The target is the putative GTP-binding protein HflX from Actinomycetes.

Target sequence: MRQVISEVIADRGADGGEAPQELLVVNKIDAASDLALAKLRHALPGAVFVSARTGDGVDALRRRMAELVAPTDAAVDVVIPYDRGDLVARLHSDGRVQHEEHSVHGTRIKARVPVTLAGRLQEFTVR

Starting minibinder sequence: DNNYAISRVEFYVNGKWLRVTVIEKKKYADKPYPESREGRKNGVYAQYDSELAELIAEIMFEIAEELEKQQ

Structure prediction before any mutation:
């Protein structure tokens, strides 16, 4: 146990120059004793515990993998009403505006923005 | 306990490397392939050396497909 944990920790540090995102998975939990699992959970608090044979824990694994690869920005194509110039200002401050034009319905903006801002703009989305 | 094995699955996704490190008891470990294998699907590149690692790669391929639908 201690040697395996030390090897995992040392290996993570060895790649520090261009370190990949890391996810630890403990497999075959259906074959492990409750005591062994408790020790592993304590020693590896960020690890996902699975049984590939039974499917236990695979949903959690999928969620963690999705979180690690999720994009940090999103493309938006929105029409902002003229009385919401605060949102236009926010788009210019926090995003990268690719196209902006005025229409009878408001200011149309195409941009890449943080995903949290994209969520706030969803009601103004073209389509 | 010194009877655990370590294996790895590496992905290139969204411009970055992801490494999934698998820990399991040696007597239950999957038999490794003689050579590592690779696959490309849905914009994802993966290298894997066991059936478990291949399952993990398939999960990543599915995640990438879902991300493409969100464009």
């Amino acid at each position: 146990m201690r040697q395996v944990i030390s090897e995992v920790i040392a290996d993570r540090g060895a790649d520090g120059g261009e370190a990949p995102q890391e996810l630890l998975v403990v497999n075959k939990i259906d074959a492990a004793s409750d005591l062994a699992l408790a020790k592993l959970r304590h020693a590896l608090p960020g690890a996902v515990f699975v049984s590939a044979r039974t499917g236990d824990g695979v949903d959690a694994l999928r969620r963690r993998m999705a979180e690690l690869v999720a994009p940090t920005d999103a493309a938006v194509d929105v029409v902002i009403p003229y009385d919401r110039g605060d949102l236009v200002a926010r788009l210019h401050s926090d995003g990268r505006v690719q196209h902006e034009e005025h229409s009878v319905h408001g200011t149309r903006i195409k941009a890449r923005v943080p995903v949290t801002l994209a969520g706030r703009l969803q009601e103004f989305t073209v389509r | 306990d010194n009877n655990y094995a370590i294996s790895r699955v590496e992905f290139y996704v969204n411009g970055k490397w992801l490494r999934v490190t698998v820990i399991e008891k040696k007597k239950y470990a999957d038999k490794p392939y003689p050579e590592s294998r690779e696959g490309r699907k849905n914009g994802v590149y993966a290298q894997y050396d066991s059936e478990l690692a291949e399952l993990i790669a398939e999960i990543m391929f599915e995640i990438a497909e879902e991300l493409e639908k969100q464009q």

All structures and binding outcomes here are computational predictions of each variant's interface, not measurements.

## Mutant 1

How does the starting binder respond to D1->S at its N-terminus, I6->K in strand 1 and L67->I in its helix?

Prediction: The mutant ranks better and becomes the parent sequence. I6 lies against target V4 and V8, whereas K6 keeps V4 and forms salt bridges with the acidic E7 and D11. I67 settles more firmly on target V69, while S1 loses a backbone hydrogen bond to target M1. Charge pairing may help, but no change is tested alone.

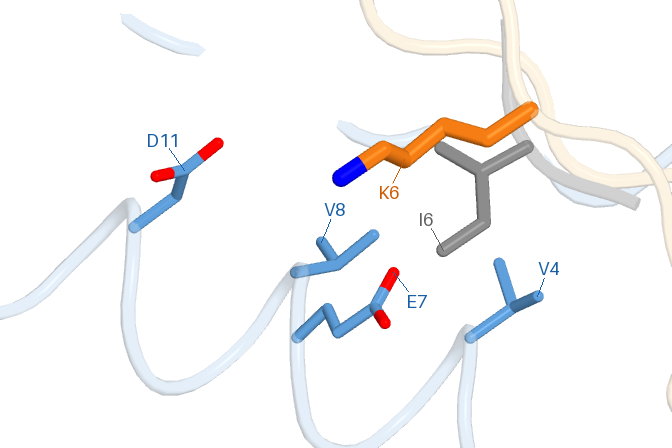
I6->K beside target V4, E7, V8 and D11, with the old side chain gray, the new one orange and target residues blue. Each close-up shows one of several predicted models, with close polar atoms joined by dashes; the text follows the consensus of the predictions, so the two can differ.

## Mutant 2

What does R19->Y do in binder strand 2?

Prediction: Expected affinity is about the same, so the parent sequence stays. Tyrosine loses the salt bridge to target E22 but keeps the P20 contact and the backbone hydrogen bonds with Q21 and L23. Strand pairing may matter more here than charge.

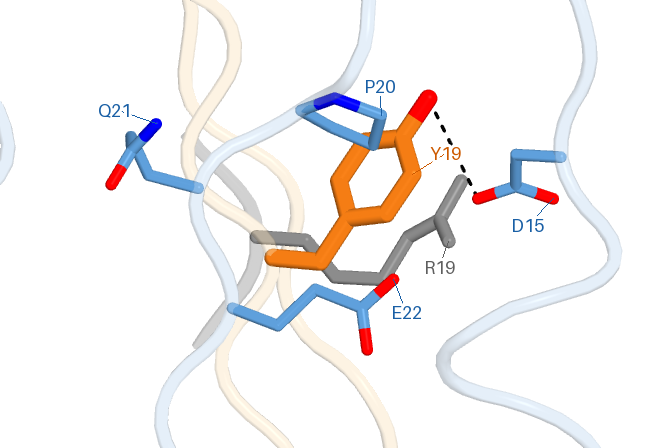
R19->Y near target D15, P20, Q21 and E22.

## Mutant 3

What follows from S1->Y, Y4->H in strand 1 and I63->V in the helix?

Prediction: These changes are expected to hurt and are dropped. I63 touches target R62, M65 and A66, but the shorter valine keeps only A66, and the binder shifts. Binder positions 1 and 4 make little or no contact either way, so lost helix packing is a plausible cause.

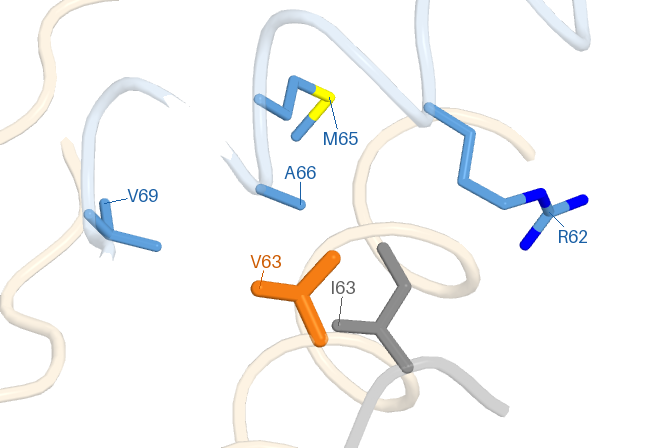
I63->V with target R62, M65, A66 and V69.

## Mutant 4

How do the reversions S1->D and K6->I fare alongside V20->I in strand 2?

Prediction: The mutant ranks worse and is discarded. D1 touches target M1, and I20 reaches beyond target L23 to V25 and M65. However, I6 trades the salt bridges with target E7 and D11 for packing, and binder W17 and L18 lose target P20 and L68, respectively. These losses may outweigh the gains.

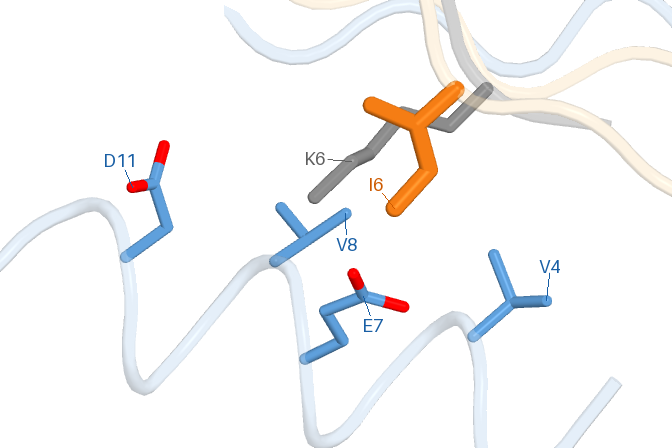
K6->I facing target V4, E7, V8 and D11.

## Mutant 5

What is the effect of V20->A alone?

Prediction: It is expected to reduce affinity, so valine stays. Alanine still touches target L23, but binder W17, L18 and R19 lose packing against target P20, L68 and E22, respectively. Valine's bulk and preference for strands may keep this stretch seated.

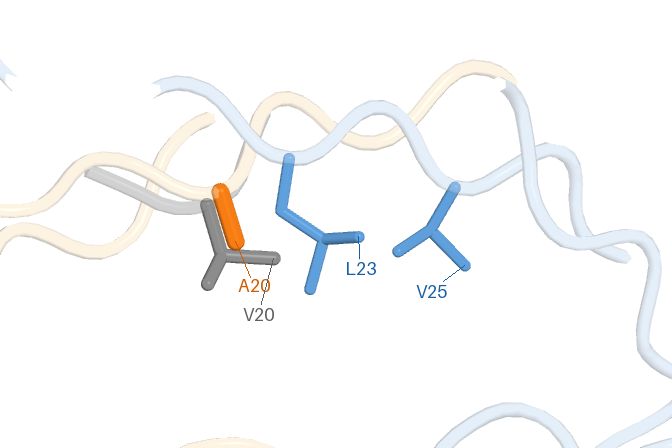
V20->A beside target L23 and V25.

## Mutant 6

What happens with L18->K and V22->F in strand 2, plus I63->E?

Prediction: The ranking hardly moves, and the parent sequence stands. K18 keeps leucine's contacts with target Q21 and L68, adding a hydrogen bond to the L68 backbone. F22 rests on target V25, while E63 loses target M65 but forms a salt bridge with R62. Binder W17 loses its hold on target P20 and Q21, so gains and losses may cancel.

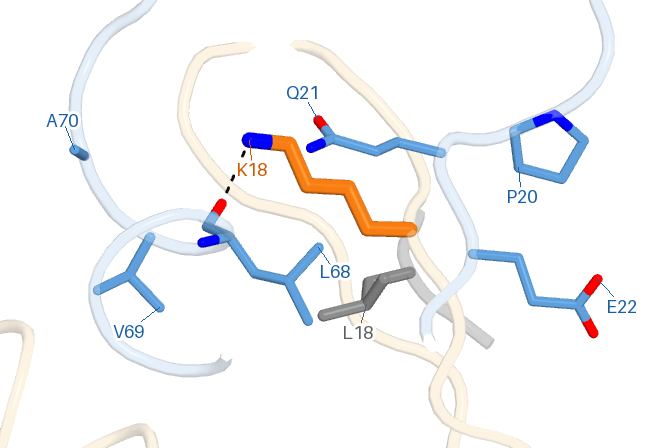
L18->K among target P20, Q21, E22, L68, V69 and A70.

## Mutant 7

How does the binder fare with Q47->T in strand 4 and the helix changes L55->E and E68->A?

Prediction: This set is expected to enhance affinity and is carried forward. E55 only grazes target A52, and the other two positions lack stable contacts, so direct interactions explain little. The binder repositions: K16 gains target V69, L18 gains target M65, and I56 moves from target M65 to N27.

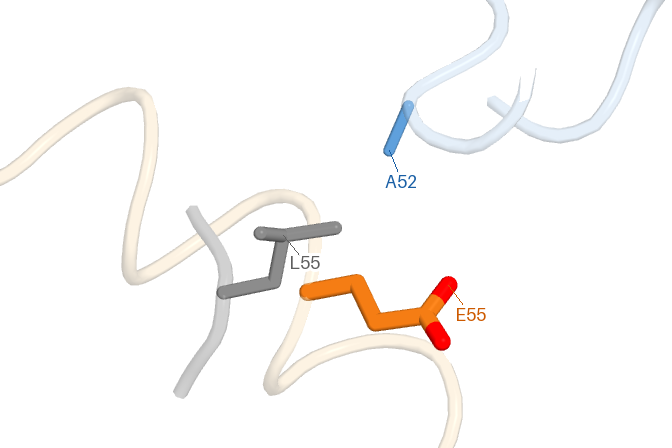
L55->E near target A52, with the old binder overlaid on the new pose.

## Mutant 8

What comes of S36->L and R37->L in strand 3, with I56->L in the helix?

Prediction: The mutant ranks about level and is not kept. Neither strand position engages the target. L56 meets target N27 and A52 as isoleucine does, suggesting that either hydrophobic shape fits.

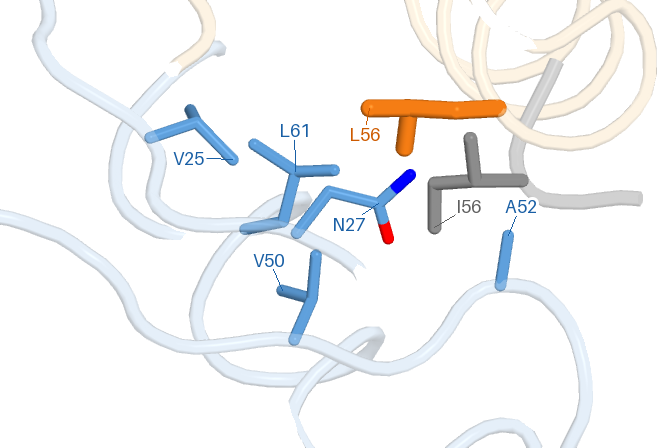
I56->L with target V25, N27, V50, A52 and L61.

## Mutant 9

What does W17->E do in strand 2?

Prediction: The change is expected to hurt, so tryptophan remains. Its broad ring spans target I9, R12 and P20. Glutamate keeps only P20 and the backbone hydrogen bond with Q21, suggesting that the ring's packing adds something strand pairing cannot supply.

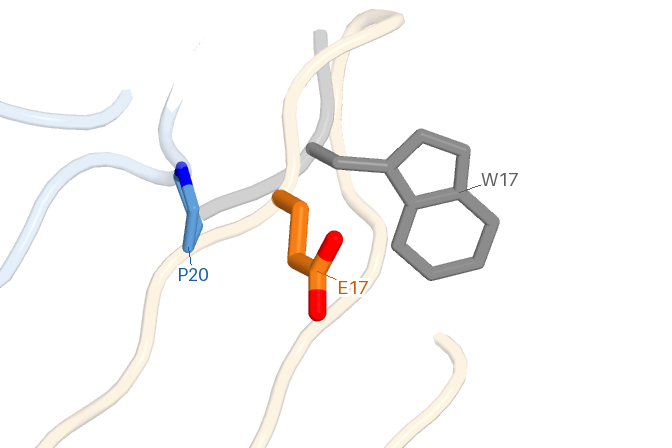
W17->E beside target P20, with the old binder superimposed on the new pose.

## Mutant 10

How do S36->Y and the helix changes E62->D and I67->L compare with the parent sequence?

Prediction: Together they rank worse and are set aside. I67 nestles against target M65, A66 and V69, whereas leucine only brushes V69 in a shifted pose. Y36 has no lasting contact, and D62 scarcely reaches target R62. Isoleucine's branching may therefore suit this hydrophobic patch better.

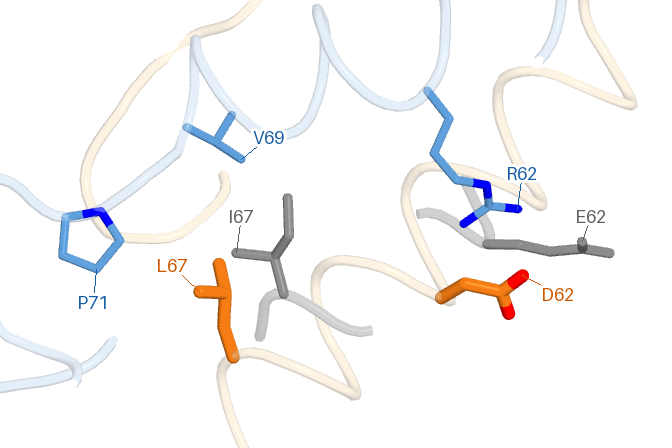
I67->L and E62->D near target R62, V69 and P71, with the old binder overlaid on the new pose.

## Mutant 11

What results from E10->S in strand 1, K16->T in strand 2 and S36->A?

Prediction: The combination is expected to reduce affinity and is dropped. K16 lies on target V69 and hydrogen-bonds to the A70 backbone. The shorter threonine does neither, and the binder shifts. Binder positions 10 and 36 have little or no contact to lose, making lysine's lost reach the likelier explanation.

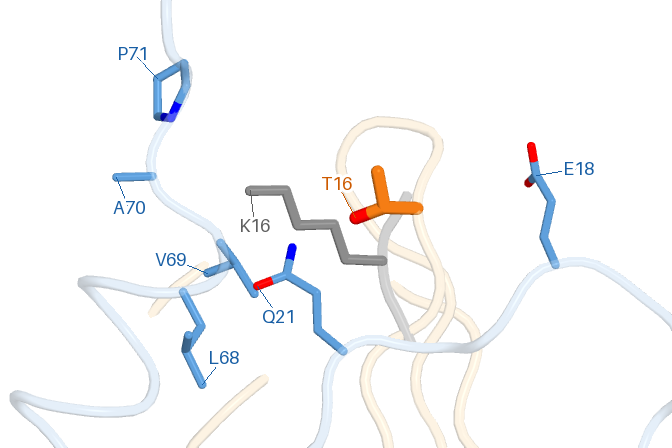
K16->T with target E18, Q21, L68, V69, A70 and P71.

## Mutant 12

Where does a mutant with N14->R in a loop, K25->P in strand 2 and E55->L rank?

Prediction: It ranks far worse and is discarded. R14 touches target P71 but loses asparagine's hydrogen bond to the V69 backbone. Proline, which constrains the chain, loses the backbone hydrogen bond to target K28. L55 meets target V58 as binder I56 leaves target N27 and A52. Any of the three changes could contribute.

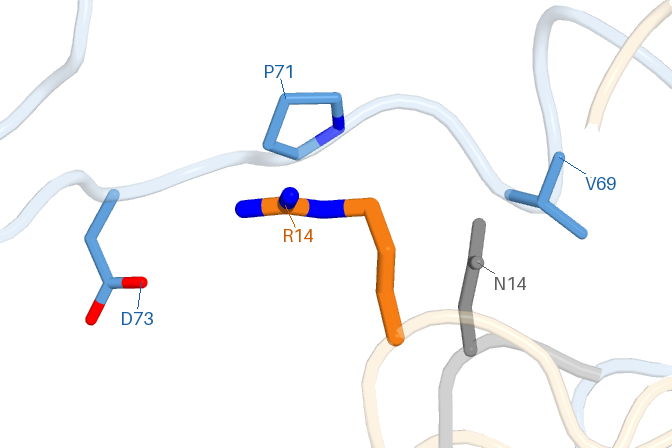
N14->R near target V69, P71 and D73.

## Mutant 13

What do V13->A in strand 1 and the helix changes M60->E and E66->Q do together?

Prediction: Little difference in affinity is expected, and the parent sequence stays. A13 still touches target V69, but E60 largely loses target M65, and Q66 gives up a salt bridge to target R62. New contacts in a shifted pose, including a hydrogen bond from binder D49 to target N27, may compensate.

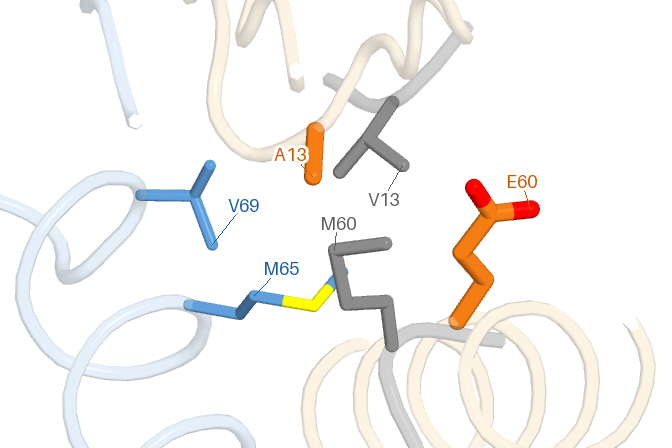
M60->E and V13->A beside target M65 and V69, with the old binder superimposed on the new pose.

## Mutant 14

How does V20->I fare on its own?

Prediction: It ranks about the same and is not adopted. Isoleucine retains target L23 and V25 and adds M65 without evident benefit. This suggests that the reversions account for the decline of mutant 4, although the parent sequence differs.

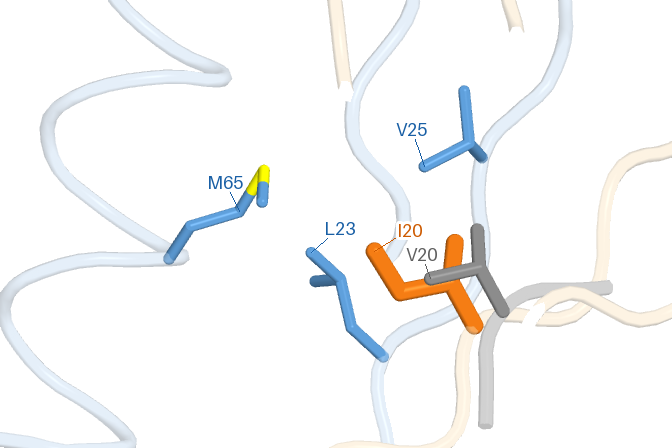
V20->I with target L23, V25 and M65.

## Mutant 15

What is the effect of I59->V in the helix?

Prediction: It is expected neither to help nor to hurt, so isoleucine stays. The smaller valine keeps target V58 but loses A52, a contact that appears dispensable here.

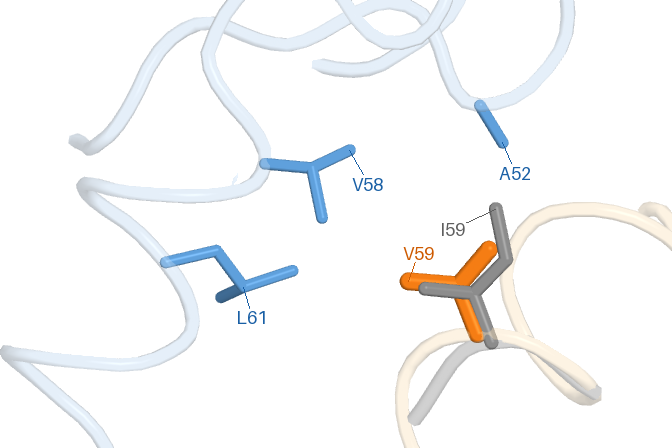
I59->V facing target A52, V58 and L61.

## Mutant 16

What follows from V20->Y and E24->L in strand 2, together with S36->Q?

Prediction: These changes are expected to reduce affinity sharply and are dropped. In the parent sequence, V20 sits against target L23 and V25, while E24 hydrogen-bonds to target N27 and touches K28. Tyrosine may be too bulky, and leucine's side chain cannot hydrogen-bond. The mutant cannot be placed reliably on the target, so both explanations are tentative.

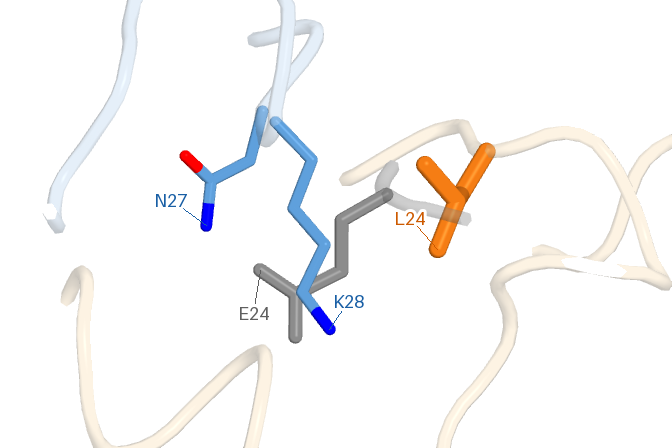
E24->L beside target N27 and K28.

## Mutant 17

How does the binder respond to V22->N in strand 2?

Prediction: Its ranking is essentially unchanged, and valine remains. Both residues only skim target V25 and N27, which may explain why polarity matters little here.

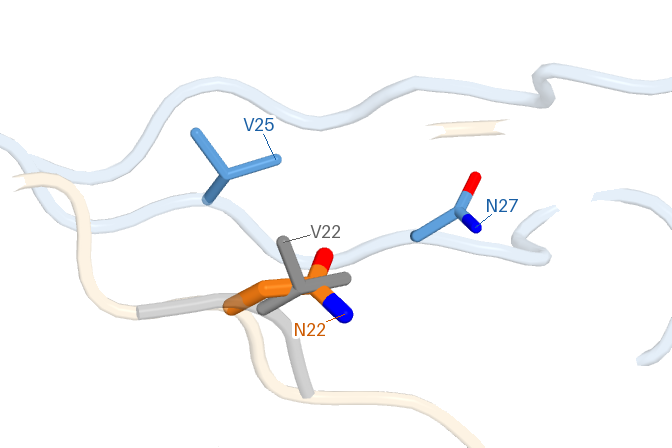
V22->N near target V25 and N27.

## Mutant 18

What happens when E10->L accompanies W17->I and L18->N?

Prediction: The set is expected to hurt greatly and is not kept. I17 loses tryptophan's packing on target I9, R12 and P20, along with the backbone hydrogen bond to Q21. The polar N18 retains target L68 and V69 but loses Q21 and M65, while L10 forfeits only a faint contact. Binder K16 and R19 also lose contacts, suggesting that this end of strand 2 loosens.

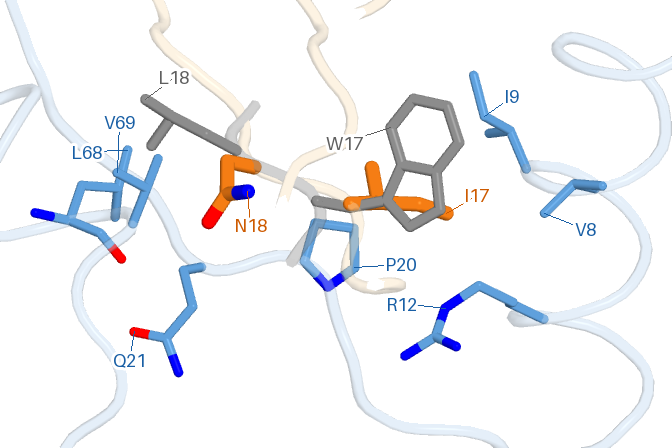
L18->N and W17->I among target V8, I9, R12, P20, Q21, L68 and V69.

## Mutant 19

What does G39->L do in strand 3?

Prediction: It is expected to help and is kept. Neither residue has a stable target contact. Elsewhere, binder M60 gains target L61 while other packing is lost, so the contacts do not explain the result. Replacing flexible glycine may steady the binder's sheet.

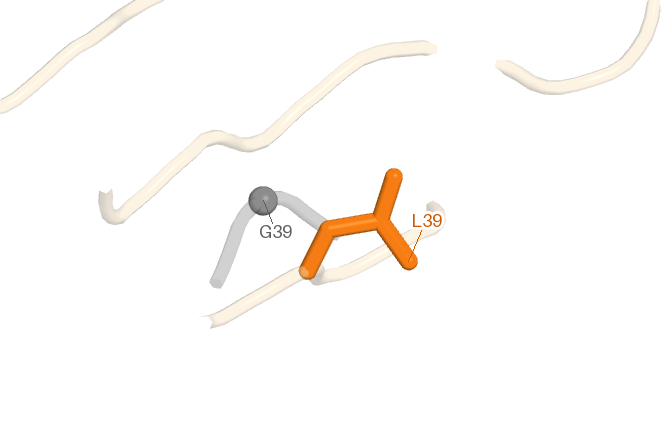
G39->L, with no target residue close enough to draw.

## What this target wants

Mutant 19 is the best design overall and ranks far better than the start. It carries D1->S, I6->K, G39->L, Q47->T, L55->E, L67->I and E68->A.

Final sequence: SNNYAKSRVEFYVNGKWLRVTVIEKKKYADKPYPESRELRKNGVYATYDSELAEEIAEIMFEIAEEIAKQQ

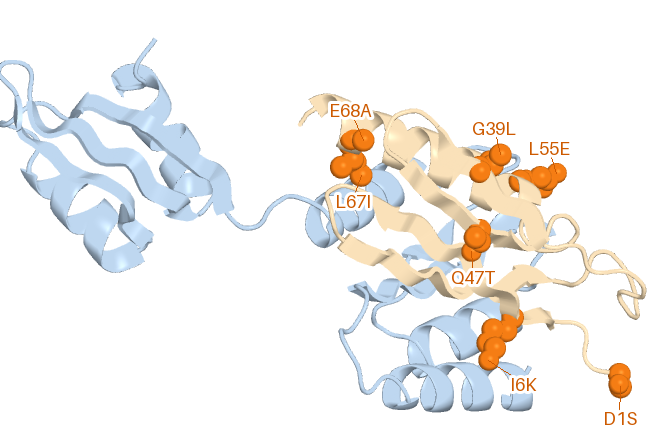
The final complex, with the target pale blue, the binder pale orange and side chains that differ from the start as orange spheres.

The predictions favor a binder strand whose backbone, at positions 17, 19, 21 and 23, pairs with target Q21, L23, V25 and N27. Along it they favor a large aromatic residue at 17 and valine or isoleucine at 20, while the side chains at 19 and 22 have more latitude. Polar binder residues flank this pairing: N14 and K16 hydrogen-bond to the target backbone at V69 and A70, and E24 and K25 engage target N27 and K28.

On one side, basic binder residues K6 and R8 meet target D11. On the other, hydrophobic binder residues L18, I63 and I67 cover the patch around target M65 and V69, although lysine at 18 and glutamate at 63 are tolerated in one combination. Away from the interface, leucine is favored over glycine at binder position 39.

The predictions argue most directly against glutamate at binder position 17 and alanine at 20. Less certainly, because these changes come in groups, they also disfavor isoleucine at 6 or 17, arginine at 14, threonine at 16, asparagine at 18, tyrosine at 20, proline at 25, valine at 63 and leucine at 24, 55 or 67.